# Tuning a minibinder against HxsD

The site on HxsD, a His-Xaa-Ser system protein from Aeromonas, posed a problem of mixed chemistry. Along one helix, oily side chains lay among acids and bases, with two loop phenylalanines nearby. Covering such a surface means shielding hydrocarbon from water without leaving charges buried and unpaired.

Target sequence: MYFLSVIMIVIIDPFFSKDAILRTCYGFAGNFNFEIQMKSGMYFITVAALDTTPIASDFEAEFKNALIDHELRVVIEEKTKVVKEALVCAALREAWSEPVDAK

Starting minibinder, 81 residues: SSFKEEIKIKKLARRVLKLVAAGEKNELAKELKSMSEDELKKVFALLSRSQLEQVFLQIIASEEDIPVVIYETIAEAIDRK

Backbone model:
Amino acid sequence: MYFLSVIMIVIIDPFFSKDAILRTCYGFAGNFNFEIQMKSGMYFITVAALDTTPIASDFEAEFKNALIDHELRVVIEEKTKVVKEALVCAALREAWSEPVDAK
Amino acid sequence: SSFKEEIKIKKLARRVLKLVAAGEKNELAKELKSMSEDELKKVFALLSRSQLEQVFLQIIASEEDIPVVIYETIAEAIDRK
């Protein structure tokens, strides 16, 4: 094998969520094992090939691009969930204020 | 007219790109919040994927409360690249 079977990716930016990192790792899990450690507000991601598959030299860039996409999706999901829950609660409050007595 | 609208959109896109290049994340966020959804879509269509990713990374790091429609519009624009 010409390539190292293990690399480490360091995520310094504190705005990336653990959920986005996990989703990104799962997207690559068919070929790699991931170990995630958080120290001093940084994520240390150890990437190991499952077999003799070499880790490409551009893997870190590909991983970080996927991470941006997953973080964007996580942010949208979180904001959409809050809005949906608020709308449901408002509708339920209106129903409680004018209860239908049919049972 | 479409010609005047096109000029407006190009000016907005240039301002967005200047703010991104300068790292003015709070002013970038305020600028995007001032745009209509239609303006956002047209401006983002003029930006590259990497420029859109930089917009996202800067506004999520800003002090501004960003409406979800801005994130959704970024995601839609990236998907079209």

The structures and binding outcomes here were all computed, with no measured affinities behind them. Each mutant made one change to the binder and was compared with the running best, initially the starting design.

## 1. D79F

D79, on binder helix 5, formed a salt bridge with target R73. With phenylalanine there, predicted affinity was lower. The mutant could not be placed reliably, but losing the charge pair was a plausible cause.

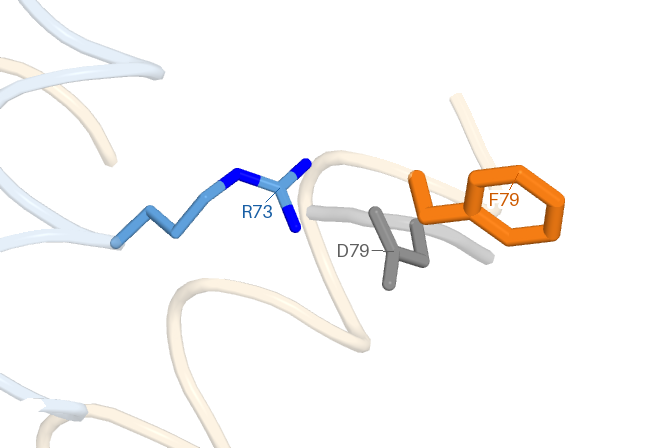
D79F beside target R73, with the old side chain gray, the new one orange and target residues blue. In every panel, a dashed line is a polar contact in that particular model; the text goes by what most predictions agree on, which may be fewer bonds.

## 2. I60K

Lysine replaced I60, which rested against target V75 from binder helix 4. The modelled interface improved greatly, and this mutant became the running best.

K60 kept the V75 contact, lay against target E71 and formed a salt bridge with it, and hydrogen-bonded to the backbone of target F15. Lysine probably suited this boundary because its hydrocarbon stem could cover oily surface while its charged tip reached polar partners.

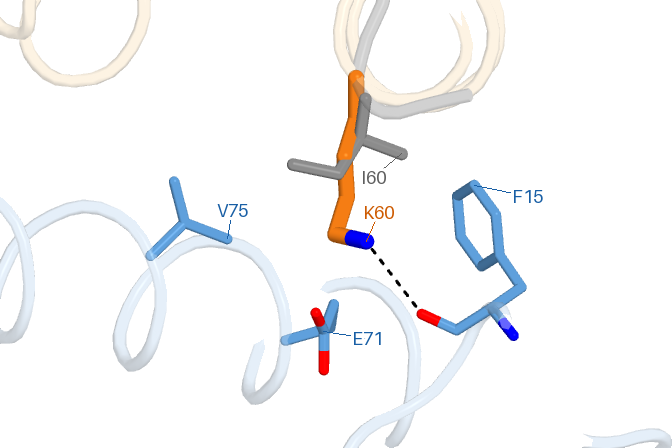
I60K with target F15, E71 and V75.

## 3. V68F

On binder helix 5, V68 nestled against target I76 and K79. Phenylalanine made a far poorer predicted binder. No dependable bound arrangement emerged, though the ring may have been too bulky for a space that accommodated valine.

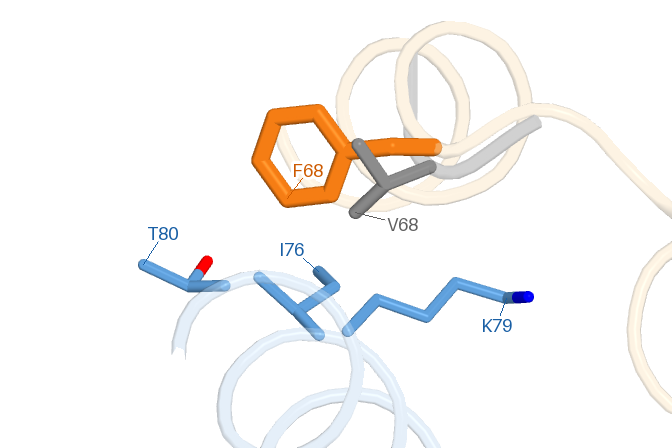
V68F near target I76, K79 and T80.

## 4. I78N

Binder I78, also on helix 5, only grazed target D69 and L72. Asparagine left predicted affinity about the same, so isoleucine stayed. N78 found no lasting partner, suggesting that one marginal side chain had replaced another.

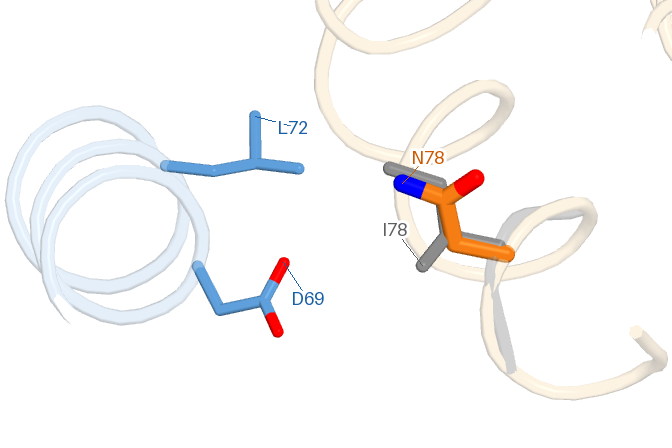
I78N alongside target D69 and L72.

## 5. E53N

E53, on binder helix 4, leaned on target I68. Changing it to asparagine was predicted to strengthen binding, and N53 joined K60 in the running best.

N53 still touched I68 and added a hydrogen bond to target N65, while binder R49 gained one to that residue's backbone. These bonds may have helped, as may removing a negative charge that had sat near target D69 in the starting design.

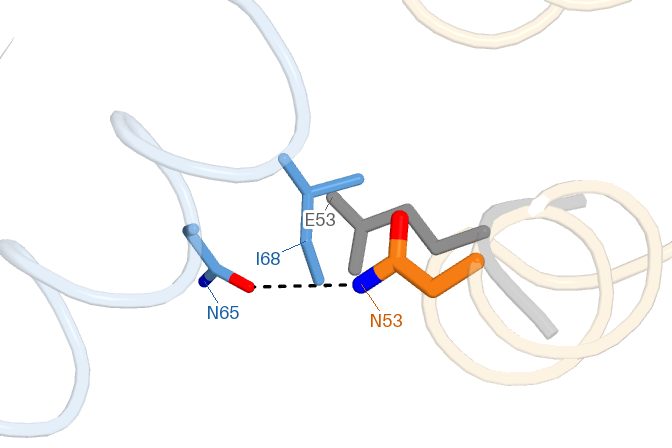
E53N with target N65 and I68.

## 6. F56Y

From binder helix 4, F56 covered target I68, E71, L72 and V75. Tyrosine, which adds a hydroxyl to the ring, came out behind in the prediction.

Y56 retained those contacts and hydrogen-bonded to E71, but binder K60 lost its packing against that glutamate. The hydroxyl may have disturbed the lysine, costing more than the new bond returned.

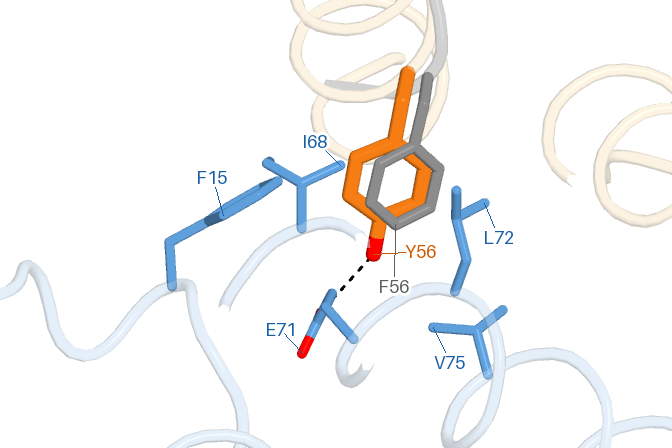
F56Y among target F15, I68, E71, L72 and V75.

## 7. I78K

Binder I78, with its glancing contacts to target D69 and L72, was next changed to lysine. Predicted affinity was higher, and the running best now carried I60K, E53N and I78K.

K78 formed a salt bridge with D69, although binder R49 and N53 lost their hydrogen bonds to target N65. The charge pair apparently outweighed those losses, and the shorter, neutral asparagine could not have supplied it.

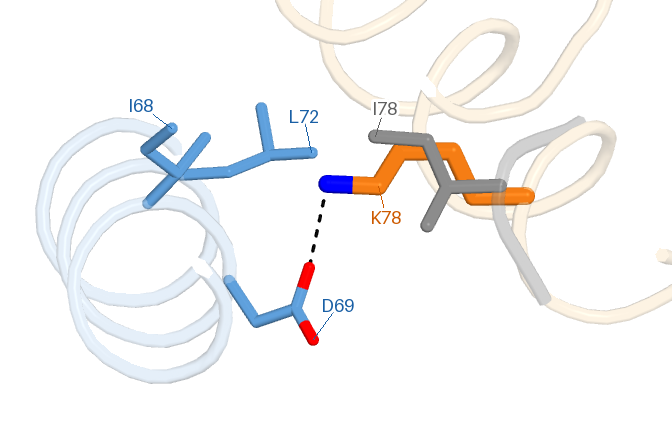
I78K near target I68, D69 and L72.

## 8. Y71D

Y71, on binder helix 5, spread across target L72, V75, I76 and K79. Aspartate was predicted to weaken binding greatly. The mutant's placement was uncertain, but a small acid probably could not replace a broad ring over this largely oily patch.

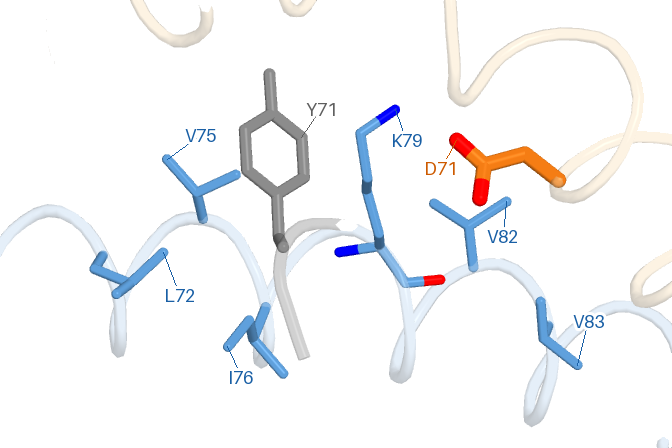
Y71D laid onto the earlier design's pose, with target L72, V75, I76, K79, V82 and V83.

## 9. I66V

Binder loop residue I66 hydrogen-bonded through its backbone to target K79. Shortening it to valine made little difference to the prediction, and the change was not kept. The bond persisted, which likely explained the tolerance, since it did not involve the side chain.

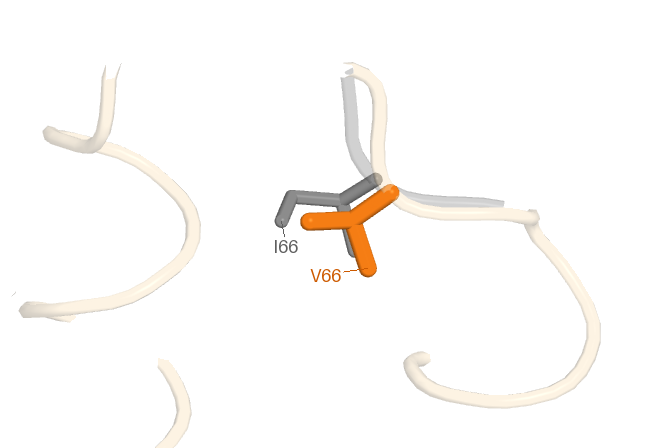
I66V, with no target residue near enough to draw.

## 10. F56I

Isoleucine replaced binder F56, the ring spanning target I68, E71, L72 and V75. The result was a poorer predicted binder. I56 reached only I68 and L72, suggesting that hydrophobicity could not make up for lost breadth.

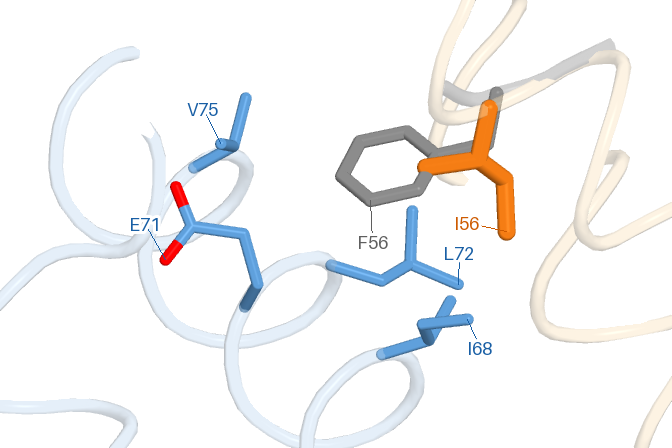
F56I with target I68, E71, L72 and V75.

## 11. F56L

The same binder ring, over the same target patch, was changed to leucine. The modelled interface deteriorated sharply. L56 touched only target L72, and this further loss of coverage may explain why the penalty exceeded isoleucine's.

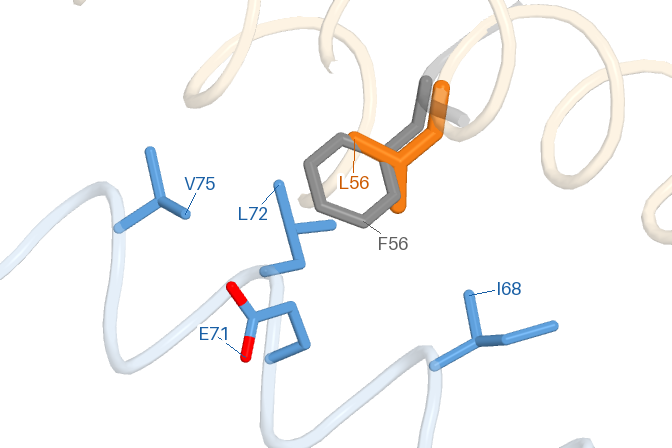
F56L facing target I68, E71, L72 and V75.

## 12. V68D

Aspartate took the place of binder V68, which contacted target I76 and K79. Predicted affinity was far lower.

D68 touched K79 and formed a salt bridge with it, but the I76 contact vanished, as did binder D65's salt bridge to K79. The mutant seemingly swapped one charge pair for another while giving up hydrophobic packing.

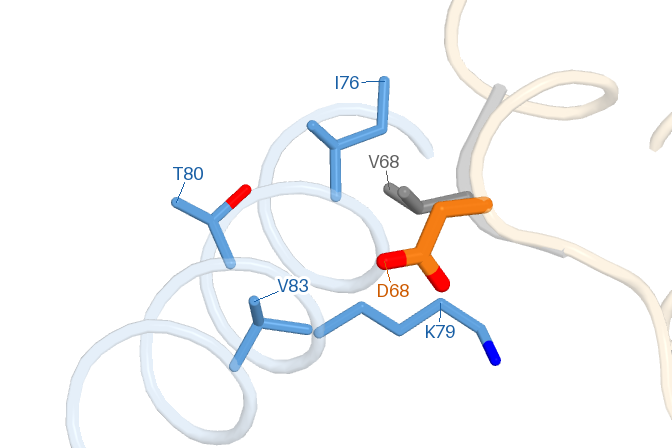
V68D beside target I76, K79, T80 and V83.

## 13. K78V

Binder K78 paired with target D69. A valine mutant came out behind in the prediction. V78 merely brushed D69, and a new contact between binder I74 and target L72 apparently failed to repay the missing salt bridge.

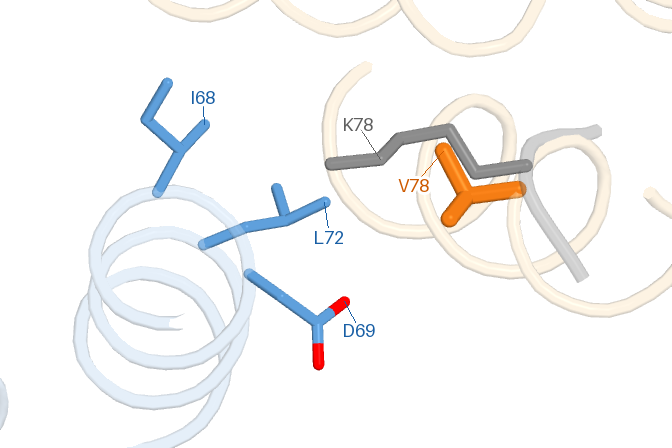
K78V with target I68, D69 and L72.

## 14. E72R

E72, on binder helix 5, lay against target I76. Reversing its charge with arginine left predicted binding essentially level, and glutamate stayed. R72 only skimmed target I76 and T80, so the original contact probably contributed little.

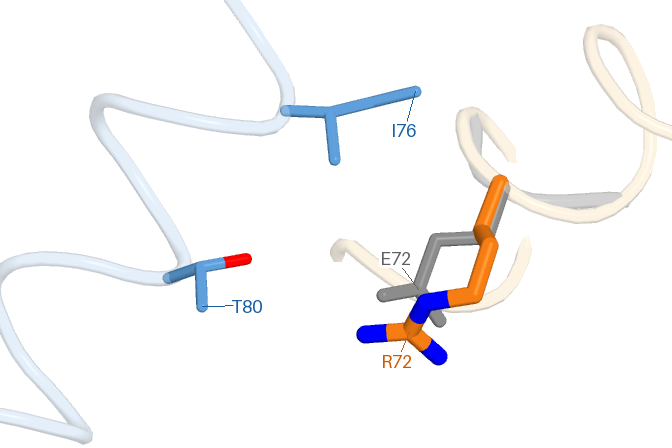
E72R near target I76 and T80.

## 15. R14K

R14, on binder helix 1, had no persistent contact with the target. Lysine gave a comparable predicted binder and was not carried forward. K14 likewise lacked a target partner, as expected for a conservative change away from the interface.

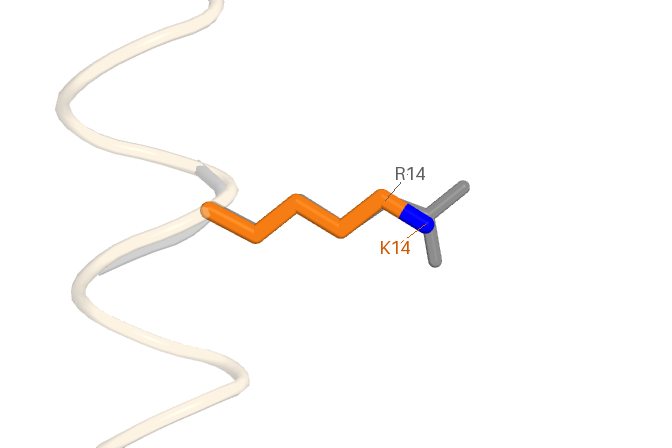
R14K, with no target residue within drawing distance.

## 16. E72S

Serine shortened binder E72, the glutamate resting on target I76. Predicted affinity hardly moved, and the running best stood. S72 scarcely reached I76, again suggesting that little depended on this contact.

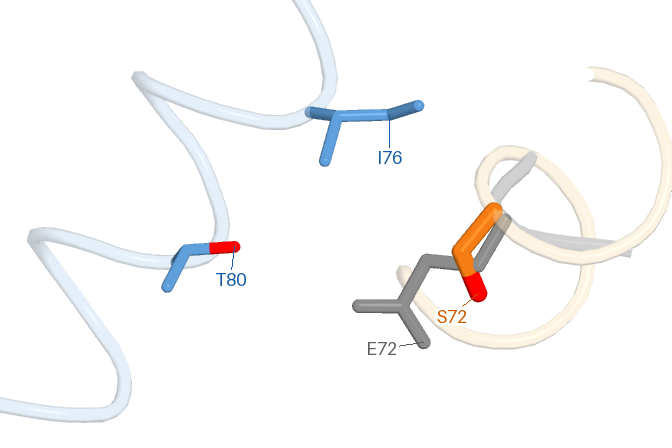
E72S alongside target I76 and T80.

## What this target wants from a binder

The overall best combined E53N, I60K and I78K. It was a far better predicted binder than the start, with a confidently modelled interface.

Final sequence: SSFKEEIKIKKLARRVLKLVAAGEKNELAKELKSMSEDELKKVFALLSRSQLNQVFLQIKASEEDIPVVIYETIAEAKDRK

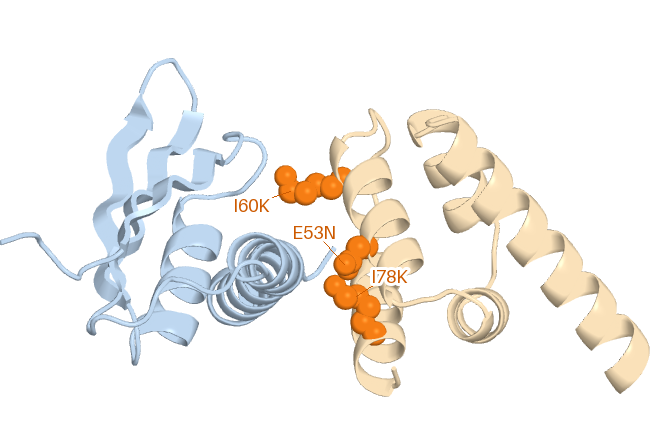
The final complex, with the target pale blue, the binder pale orange and side chains that differ from the start as orange spheres.

The predictions favored an aromatic core, with binder F56 and Y71 over target L72 and V75, and a compact, nonpolar V68 against target I76. Binder L57, A61 and A75 added packing, though they were never varied.

Around that core, they favored lysines at binder positions 60 and 78, paired with target E71 and D69 respectively, and neutral asparagine over glutamate at 53. Binder D65 and the backbone of I66 engaged target K79. Aspartate was preferred to phenylalanine at binder position 79, although its initial salt bridge was not among the final contacts. Binder positions 14, 66 and 72 tolerated the changes tried.

The predictions argued against shrinking or hydroxylating the binder's ring at 56, putting a bulky ring at 68, or placing an acid at 68 or 71. New polar bonds were poor trades when they came at the expense of existing packing.